User: The target is a RelE family toxin from a Streptomyces type II toxin-antitoxin system, and the binder is a nanobody.

Target sequence: MPLVLSRAAARALQRLERSDAREHARIREHLAEIEADPTGRHSTALVHLRGRRSRCGAWRLMYDLGDPIRVRTISHRRNAYAQKG

Starting design: QVQLVESGGSLVQPGGSLRLSCAASGRSFSSYAMGWFRQAPGKEREFVAAINRRGNYTNYADSAKGRFTLSRDNTKNTVYLQMNSLKPDDTAVYYCAAGLFMTEDNEESLYEYWGQGTQVTVSS

Predicted structure:
């Protein structure tokens, strides 16, 4: 099932590539896992229709099932709860 | 890290066909989504078509739908744009580009690597 990124997810991935290449590589590999197995053990169903969440270390990937799979956000746990700075 | 070289640009008559190629050098070609963009004189560069890394999902600009077909051969590290029913409005420099994943808006700033471009001229 093909996968596309929202603008927000793509920007987050670009920022990660510049700031932490190792984590960027891990997130890339995890995105490939979502593409190959979007509802596997890594994935949690959300209450919203077709919504899924997957974790990669401290990162949260939120996506919607479909053709294509749409990754809505890629965010770090700390950024999801706290103001930066 | 990835170098892209376009070829196949030519002068063709309206209604004609042309196949562009984009050869990639470097490791990990199969890890990239590939796109084609074009820029006509005096205009901003615009999206034409994109294909995901596996080659099983494509997206086309409205101007290309039904006339252009994008494909890839990961064993040859090459992307092809087959252009049929060419029109004078298709005259442009065509650029091959690579990004990690396809994006829903196909904005050029999300593509990291770019070729030098190949000129397509459709003469009426």

How does this design sit on the toxin?

Reply: Mostly through CDR3. With each chain numbered sequentially, binder M102 and E104 form backbone hydrogen bonds with L5, in a target strand. Binder F101 nestles among target L3, L5, L13 and L31, while L100 rests against target H24 and R28, and L110 against target A10. The backbone of binder S109 hydrogen bonds to target Q14.

Binder E104 forms a salt bridge with target R70, D105 and E107 pair with target R7, and E112 lies near the similarly charged target E17. From CDR2, R53 pairs with target E35, and Y57 covers target P2 and P68.

All structures and outcomes here are computed predictions, with nothing measured in a lab. Each step changes the binder and is compared with the baseline, the best design so far.

User: Is L to V at position 110 a favourable change for binding?

Reply: It is predicted to be neutral, so the baseline stays. Valine is shorter than leucine but still reaches A10 on the target helix, which may be why the trimming makes little difference.

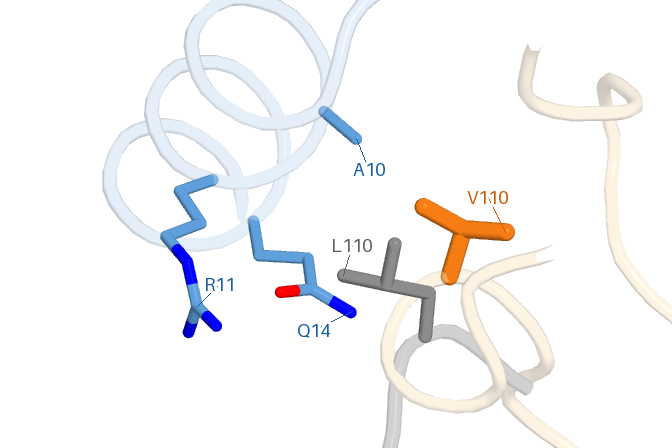
L to V at position 110 beside target A10, R11 and Q14, with the old side chain gray, the new one orange and target residues blue. In every panel, a dashed line is a polar contact in that particular model; the text counts only contacts that most of the models share.

User: How does F to I at position 101 stack up against the baseline?

Reply: Roughly level in predicted binding, and F101 stays. Isoleucine keeps target L5 and L31 but gives up L3 and L13. It fills less of this hydrophobic patch, with no evident cost in this design.

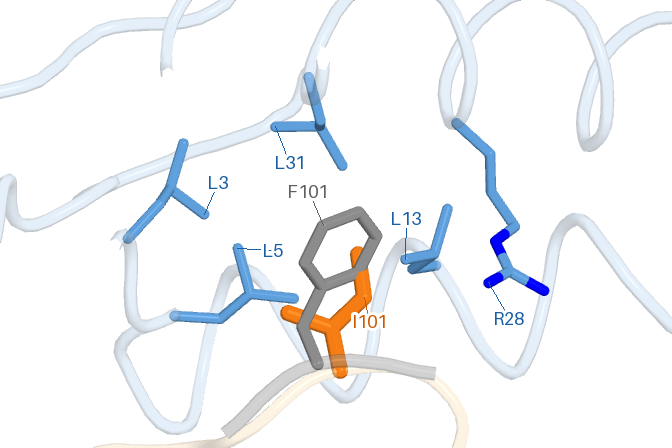
F to I at position 101 among target L3, L5, L13 and L31.

User: Are L to Y at position 100 and E to K at position 112 together an improvement or a regression?

Reply: A large predicted improvement, and both enter the baseline. Tyrosine keeps leucine's contacts with target H24 and R28 and adds a hydrogen bond to target E17. Lysine replaces a negative charge near that same glutamate with a salt bridge. Binder F101 also gains contact with target R28. Turning repulsion into attraction plausibly helps, but this step cannot divide the credit between the changes.

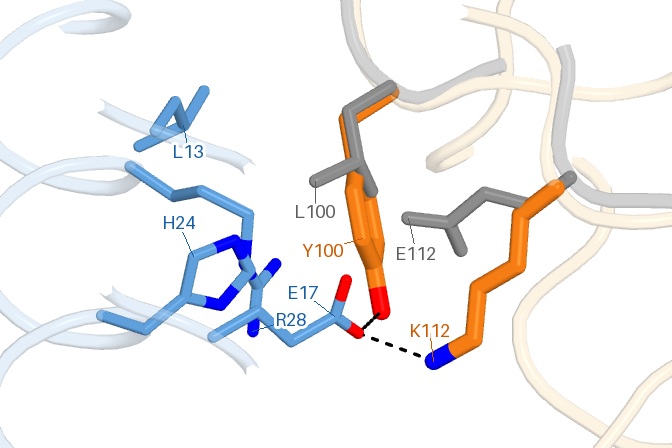
L to Y at position 100 and E to K at position 112, with target E17, H24 and R28.

User: Does S to T at position 109 favour binding?

Reply: The prediction is neutral, so S109 remains. Both residues hydrogen bond to target R11 and, through the backbone, to target Q14. Threonine's extra methyl group appears to add nothing useful.

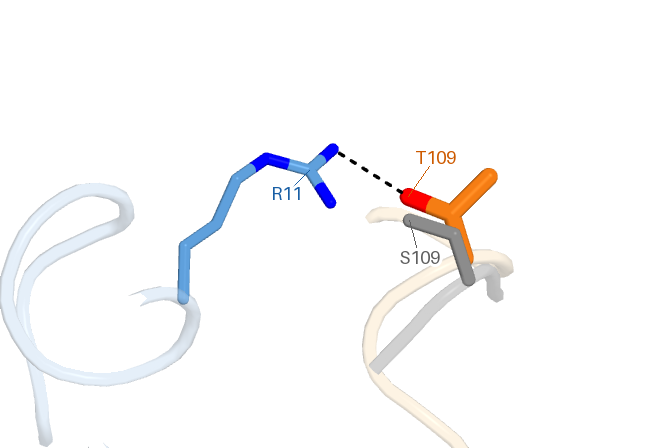
S to T at position 109 beside target R11.

User: Where do Y to E at position 57 and K to R at position 112 leave the design?

Reply: Behind the baseline in predicted binding, so neither is kept. Glutamate still touches target P2 but loses tyrosine's contact with target P68, while arginine preserves the salt bridge to target E17. Aromatic rings sit well against prolines, making the lost ring the likelier cause, though the changes are not separated.

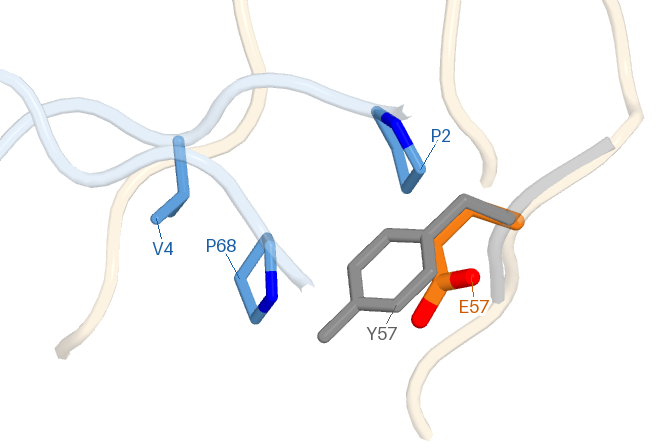
Y to E at position 57 with target P2, V4 and P68.

User: Is Y to L at position 100, with T to V at position 103, an improvement or a regression?

Reply: A predicted regression, and both are dropped. Leucine holds on to target R28 but loses target H24 and the hydrogen bond to E17. Valine settles against target A10, which threonine only grazes, and binder M102 picks up target V4. That added packing apparently cannot offset the losses.

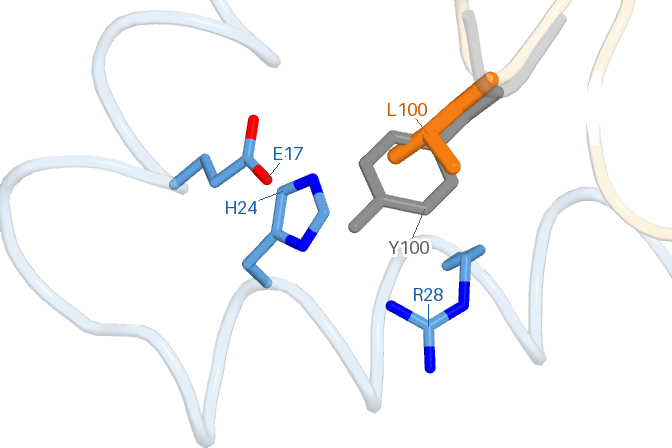
Y to L at position 100 with target E17, H24 and R28.

User: Is it favourable to combine R to I at position 53 with Y to F at position 57?

Reply: No, it is predicted to be unfavourable, and the baseline holds. Isoleucine loses arginine's salt bridge to target E35 and finds no lasting partner. Phenylalanine keeps target P2 and P68 and adds V4. The cost could come from the lost charge, the isoleucine itself or the missing tyrosine hydroxyl.

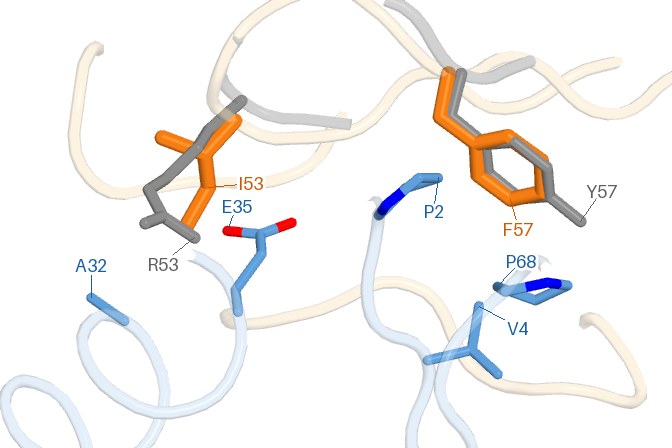
R to I at position 53 and Y to F at position 57, with target P2, V4, E35 and P68.

User: How does E to I at position 104 compare with the baseline?

Reply: It falls behind in predicted binding, so E104 stays. The backbone hydrogen bond to target L5 survives, and isoleucine lies against target V4 and R70. However, the salt bridge to R70 and the contact with target S6 disappear, suggesting that hydrophobic packing is a poor substitute for the charge pair here.

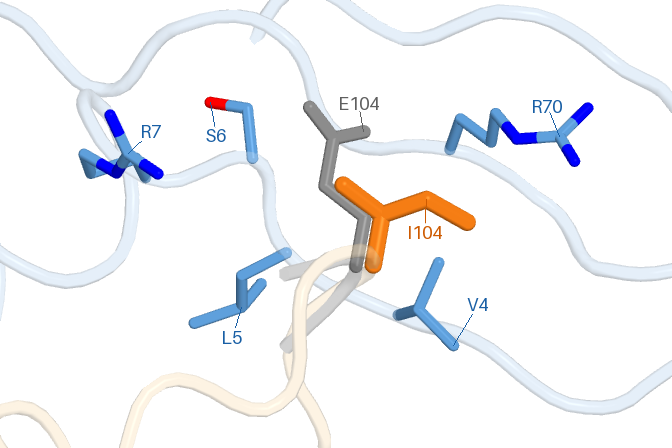
E to I at position 104 with target V4, L5, S6 and R70.

User: Is F to L at position 101 an improvement or a regression?

Reply: A regression in modelled binding, so F101 is retained. Leucine touches target L5 and L31 but loses the ring's reach to target L3, L13 and R28. Isoleucine keeps the same partners and comes out level on the earlier baseline, so contacts alone do not explain this. Side chain shape or the altered neighbours may matter.

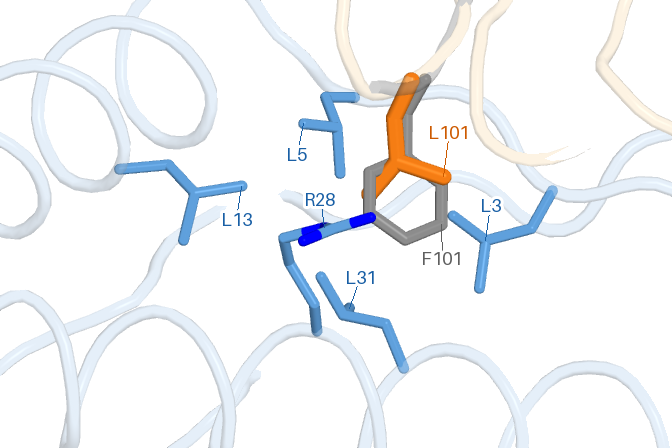
F to L at position 101 among target L3, L5, L13, R28 and L31.

User: Would L to F at position 110 be a favourable change?

Reply: Yes, predicted binding improves, and F110 joins the baseline. Where leucine rests only on target A10, phenylalanine spreads over A10, R11 and Q14. Arginine and glutamine have hydrocarbon stems that a flat ring can lie against, so broader coverage of this helix probably explains the gain.

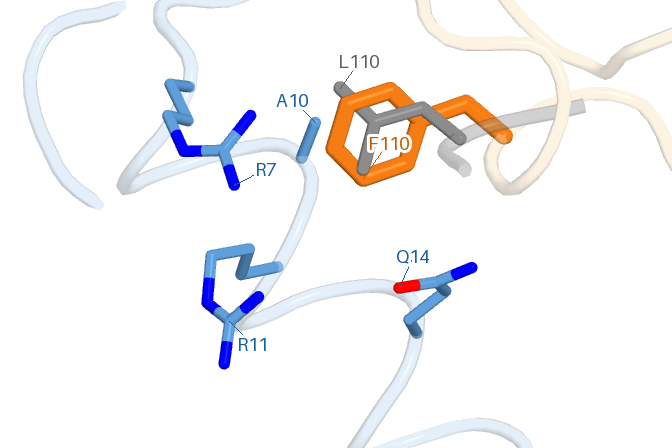
L to F at position 110 with target R7, A10, R11 and Q14.

User: How does S to K at position 109 stack up?

Reply: Roughly level in the prediction, and it is not adopted. The hydrogen bond to target Q14 persists, since it uses the binder's backbone. Lysine brings positive charge near target R7 and R11 without an apparent penalty, perhaps because its flexible tip can turn toward water.

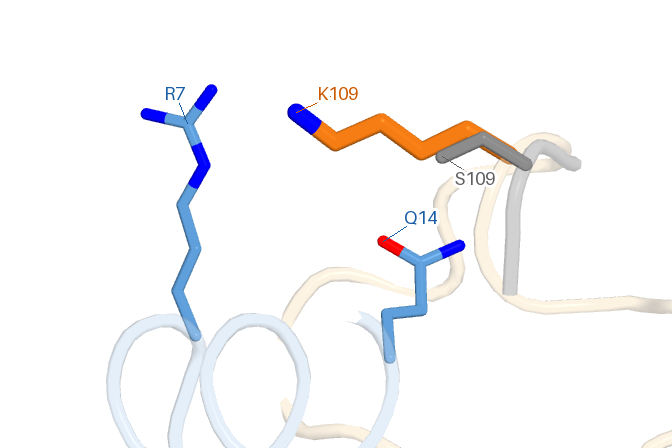
S to K at position 109 with target R7 and Q14.

User: Do R to S at position 53 and R to N at position 54 amount to an improvement or a regression?

Reply: Neither, as predicted binding is on par, and both arginines stay. The salt bridge from binder R53 to target E35 goes, as does the glancing contact from binder R54, and neither replacement engages the target steadily. Binder F101 also slips off target L3. The bridge thus looks dispensable, which weakens it as an explanation for the earlier setback involving isoleucine at 53.

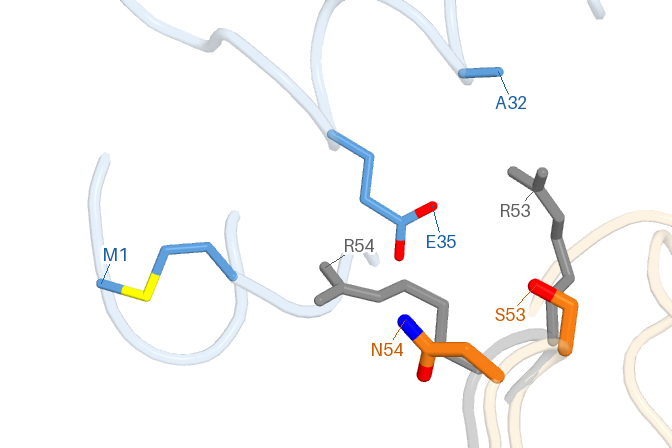
R to S at position 53 and R to N at position 54, with target M1, A32 and E35.

User: Is Y to F at position 100, together with S to F at position 109, favourable?

Reply: The pair is predicted to be neutral, leaving the baseline as it is. Binder F100 keeps target H24 and R28 but lacks the hydroxyl that bonds to target E17. Binder F109 retains its backbone bond and covers target A10, R11 and Q14, while F110 shifts from target R11 and Q14 to L5 and L13. The hydroxyl may be unnecessary, although the rearranged packing could mask its loss.

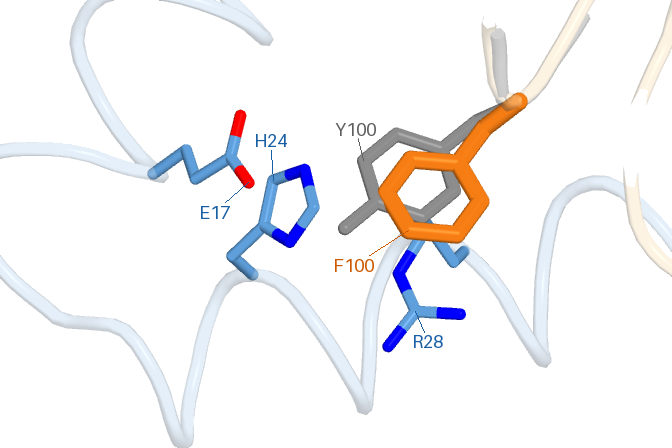
Y to F at position 100 with target E17, H24 and R28.

User: Where does N to D at position 52 stand against the baseline?

Reply: About level in computed binding, so N52 remains. This CDR2 asparagine only brushes target P2 and E35. Aspartate sits against the proline but puts a negative charge near the glutamate, and binder F101 loses target L13. These effects may be small or may cancel.

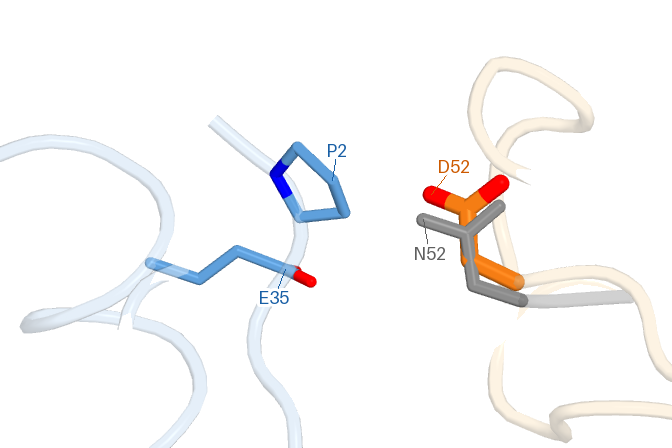
N to D at position 52 with target P2 and E35.

User: Take E to Y at position 107 with F to G at position 110. Improvement or regression?

Reply: A predicted regression, so neither carries forward. Tyrosine trades the salt bridge with target R7 for packing against it. Glycine, lacking a side chain, gives up target A10 and R11 and scarcely reaches Q14. Binder Y57 also loses target V4. Uncovering the helix is a plausible cause, though the change at 107 may contribute.

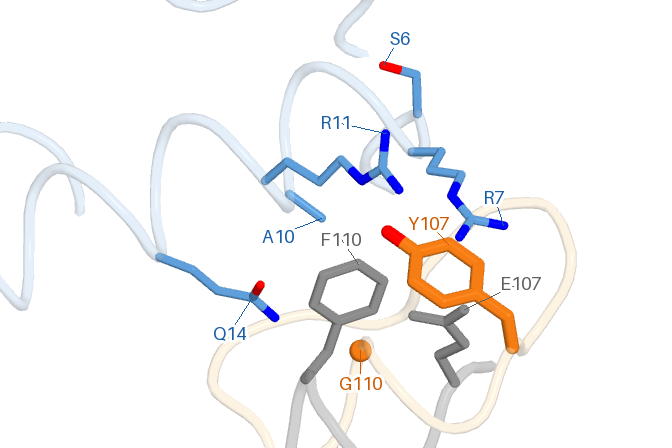
E to Y at position 107 and F to G at position 110, with target R7, A10, R11 and Q14.

User: Is E to Q at position 107 favourable on its own?

Reply: It is neutral in the prediction, and E107 stays. Glutamine loses the salt bridge and only skims target R7 and R11, while binder F110 gains contact with R7. The charge at 107 seems optional, which points further toward the glycine as the problem in the previous step.

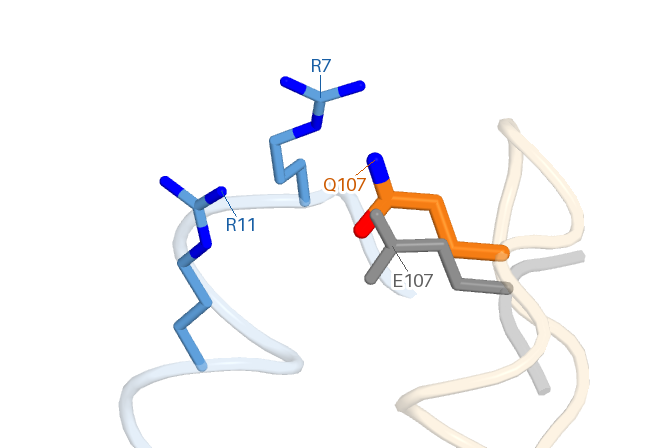
E to Q at position 107 with target R7 and R11.

User: How does Y to L at position 100 alone compare with the baseline?

Reply: It is behind in predicted binding, so Y100 is kept. Leucine again retains target R28 while losing H24 and the bond to E17, and a new salt bridge from binder E107 to target R11 does not rescue it. This isolates the preference for tyrosine over leucine. Since phenylalanine is tolerated in a paired change, the ring may matter more than the hydroxyl.

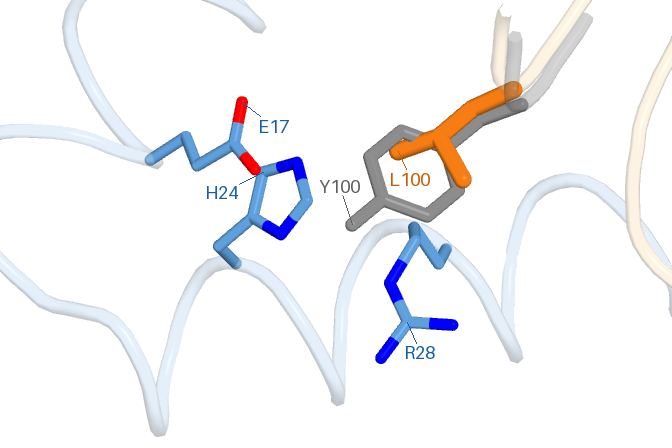
Y to L at position 100 beside target E17, H24 and R28.

User: Is D to S at position 105 an improvement or a regression?

Reply: Neither, with modelled binding on par, so D105 remains. Serine gives up the salt bridge and hardly meets target R7, but binder E107 and F110 now lie against that arginine. These neighbours may compensate.

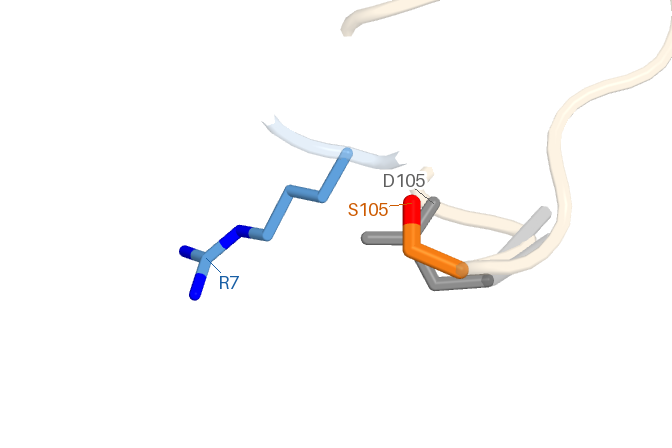
D to S at position 105 beside target R7.

User: Is G to I at position 99 a favourable change?

Reply: Yes, it is predicted to be favourable, and I99 enters the baseline. Neither residue makes lasting contact with the target. Binder Y100 even loses its hydrogen bond to target E17, and F101 its contact with target L13, so the contacts do not explain the gain. One possibility is that replacing flexible glycine with a branched residue steadies CDR3.

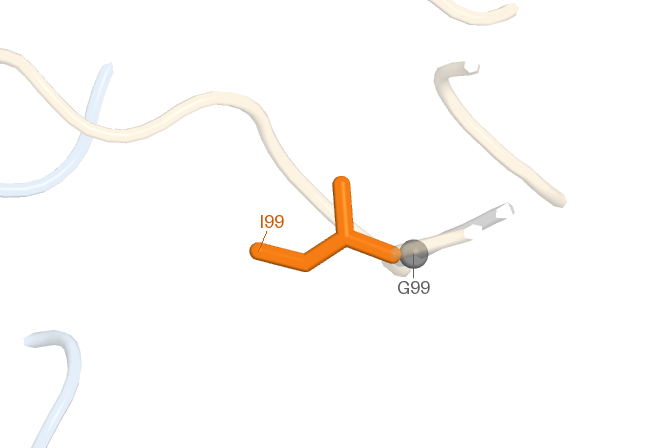
G to I at position 99, with no target residue close enough to be drawn.

User: Which design is best overall?

Reply: The one carrying G to I at position 99, L to Y at position 100, L to F at position 110 and E to K at position 112. Its predicted binding is far better than the starting design's, and its interface is modelled with confidence.

Final design: QVQLVESGGSLVQPGGSLRLSCAASGRSFSSYAMGWFRQAPGKEREFVAAINRRGNYTNYADSAKGRFTLSRDNTKNTVYLQMNSLKPDDTAVYYCAAIYFMTEDNEESFYKYWGQGTQVTVSS

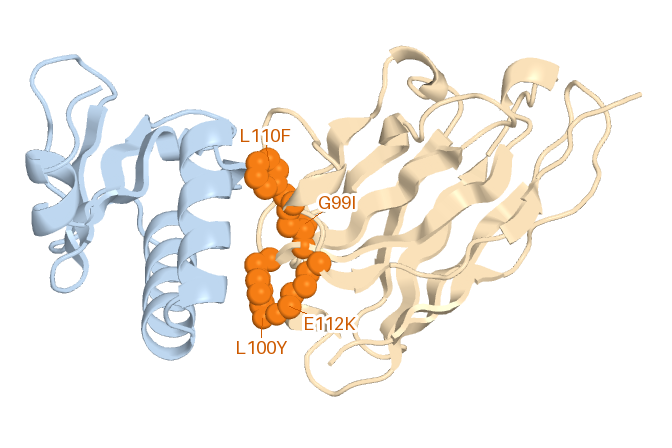
The whole final complex, with the target pale blue, the binder pale orange and side chains that differ from the start as orange spheres.

User: What does this target want from a binder?

Reply: The predictions favour a CDR3 that pairs its backbone with target L5 through positions 102 and 104, flanked by aromatic side chains: Y100 against target H24 and R28, F101 in the leucine patch, and F110 across target A10, R11 and Q14. They also favour glutamate at 104 facing target R70, and isoleucine over glycine at 99. A positive charge at 112 facing target E17 and a ring at 57 over the target prolines look useful, though that evidence comes from paired changes.

Binder position 109 tolerates varied side chains, and the salt bridges from 53, 105 and 107 each appear dispensable, though they are never removed together. The predictions argue against leucine at 100 or 101 and isoleucine at 104. Less certainly, they discourage glutamate at 57, glycine at 110, and isoleucine at 53 combined with phenylalanine at 57.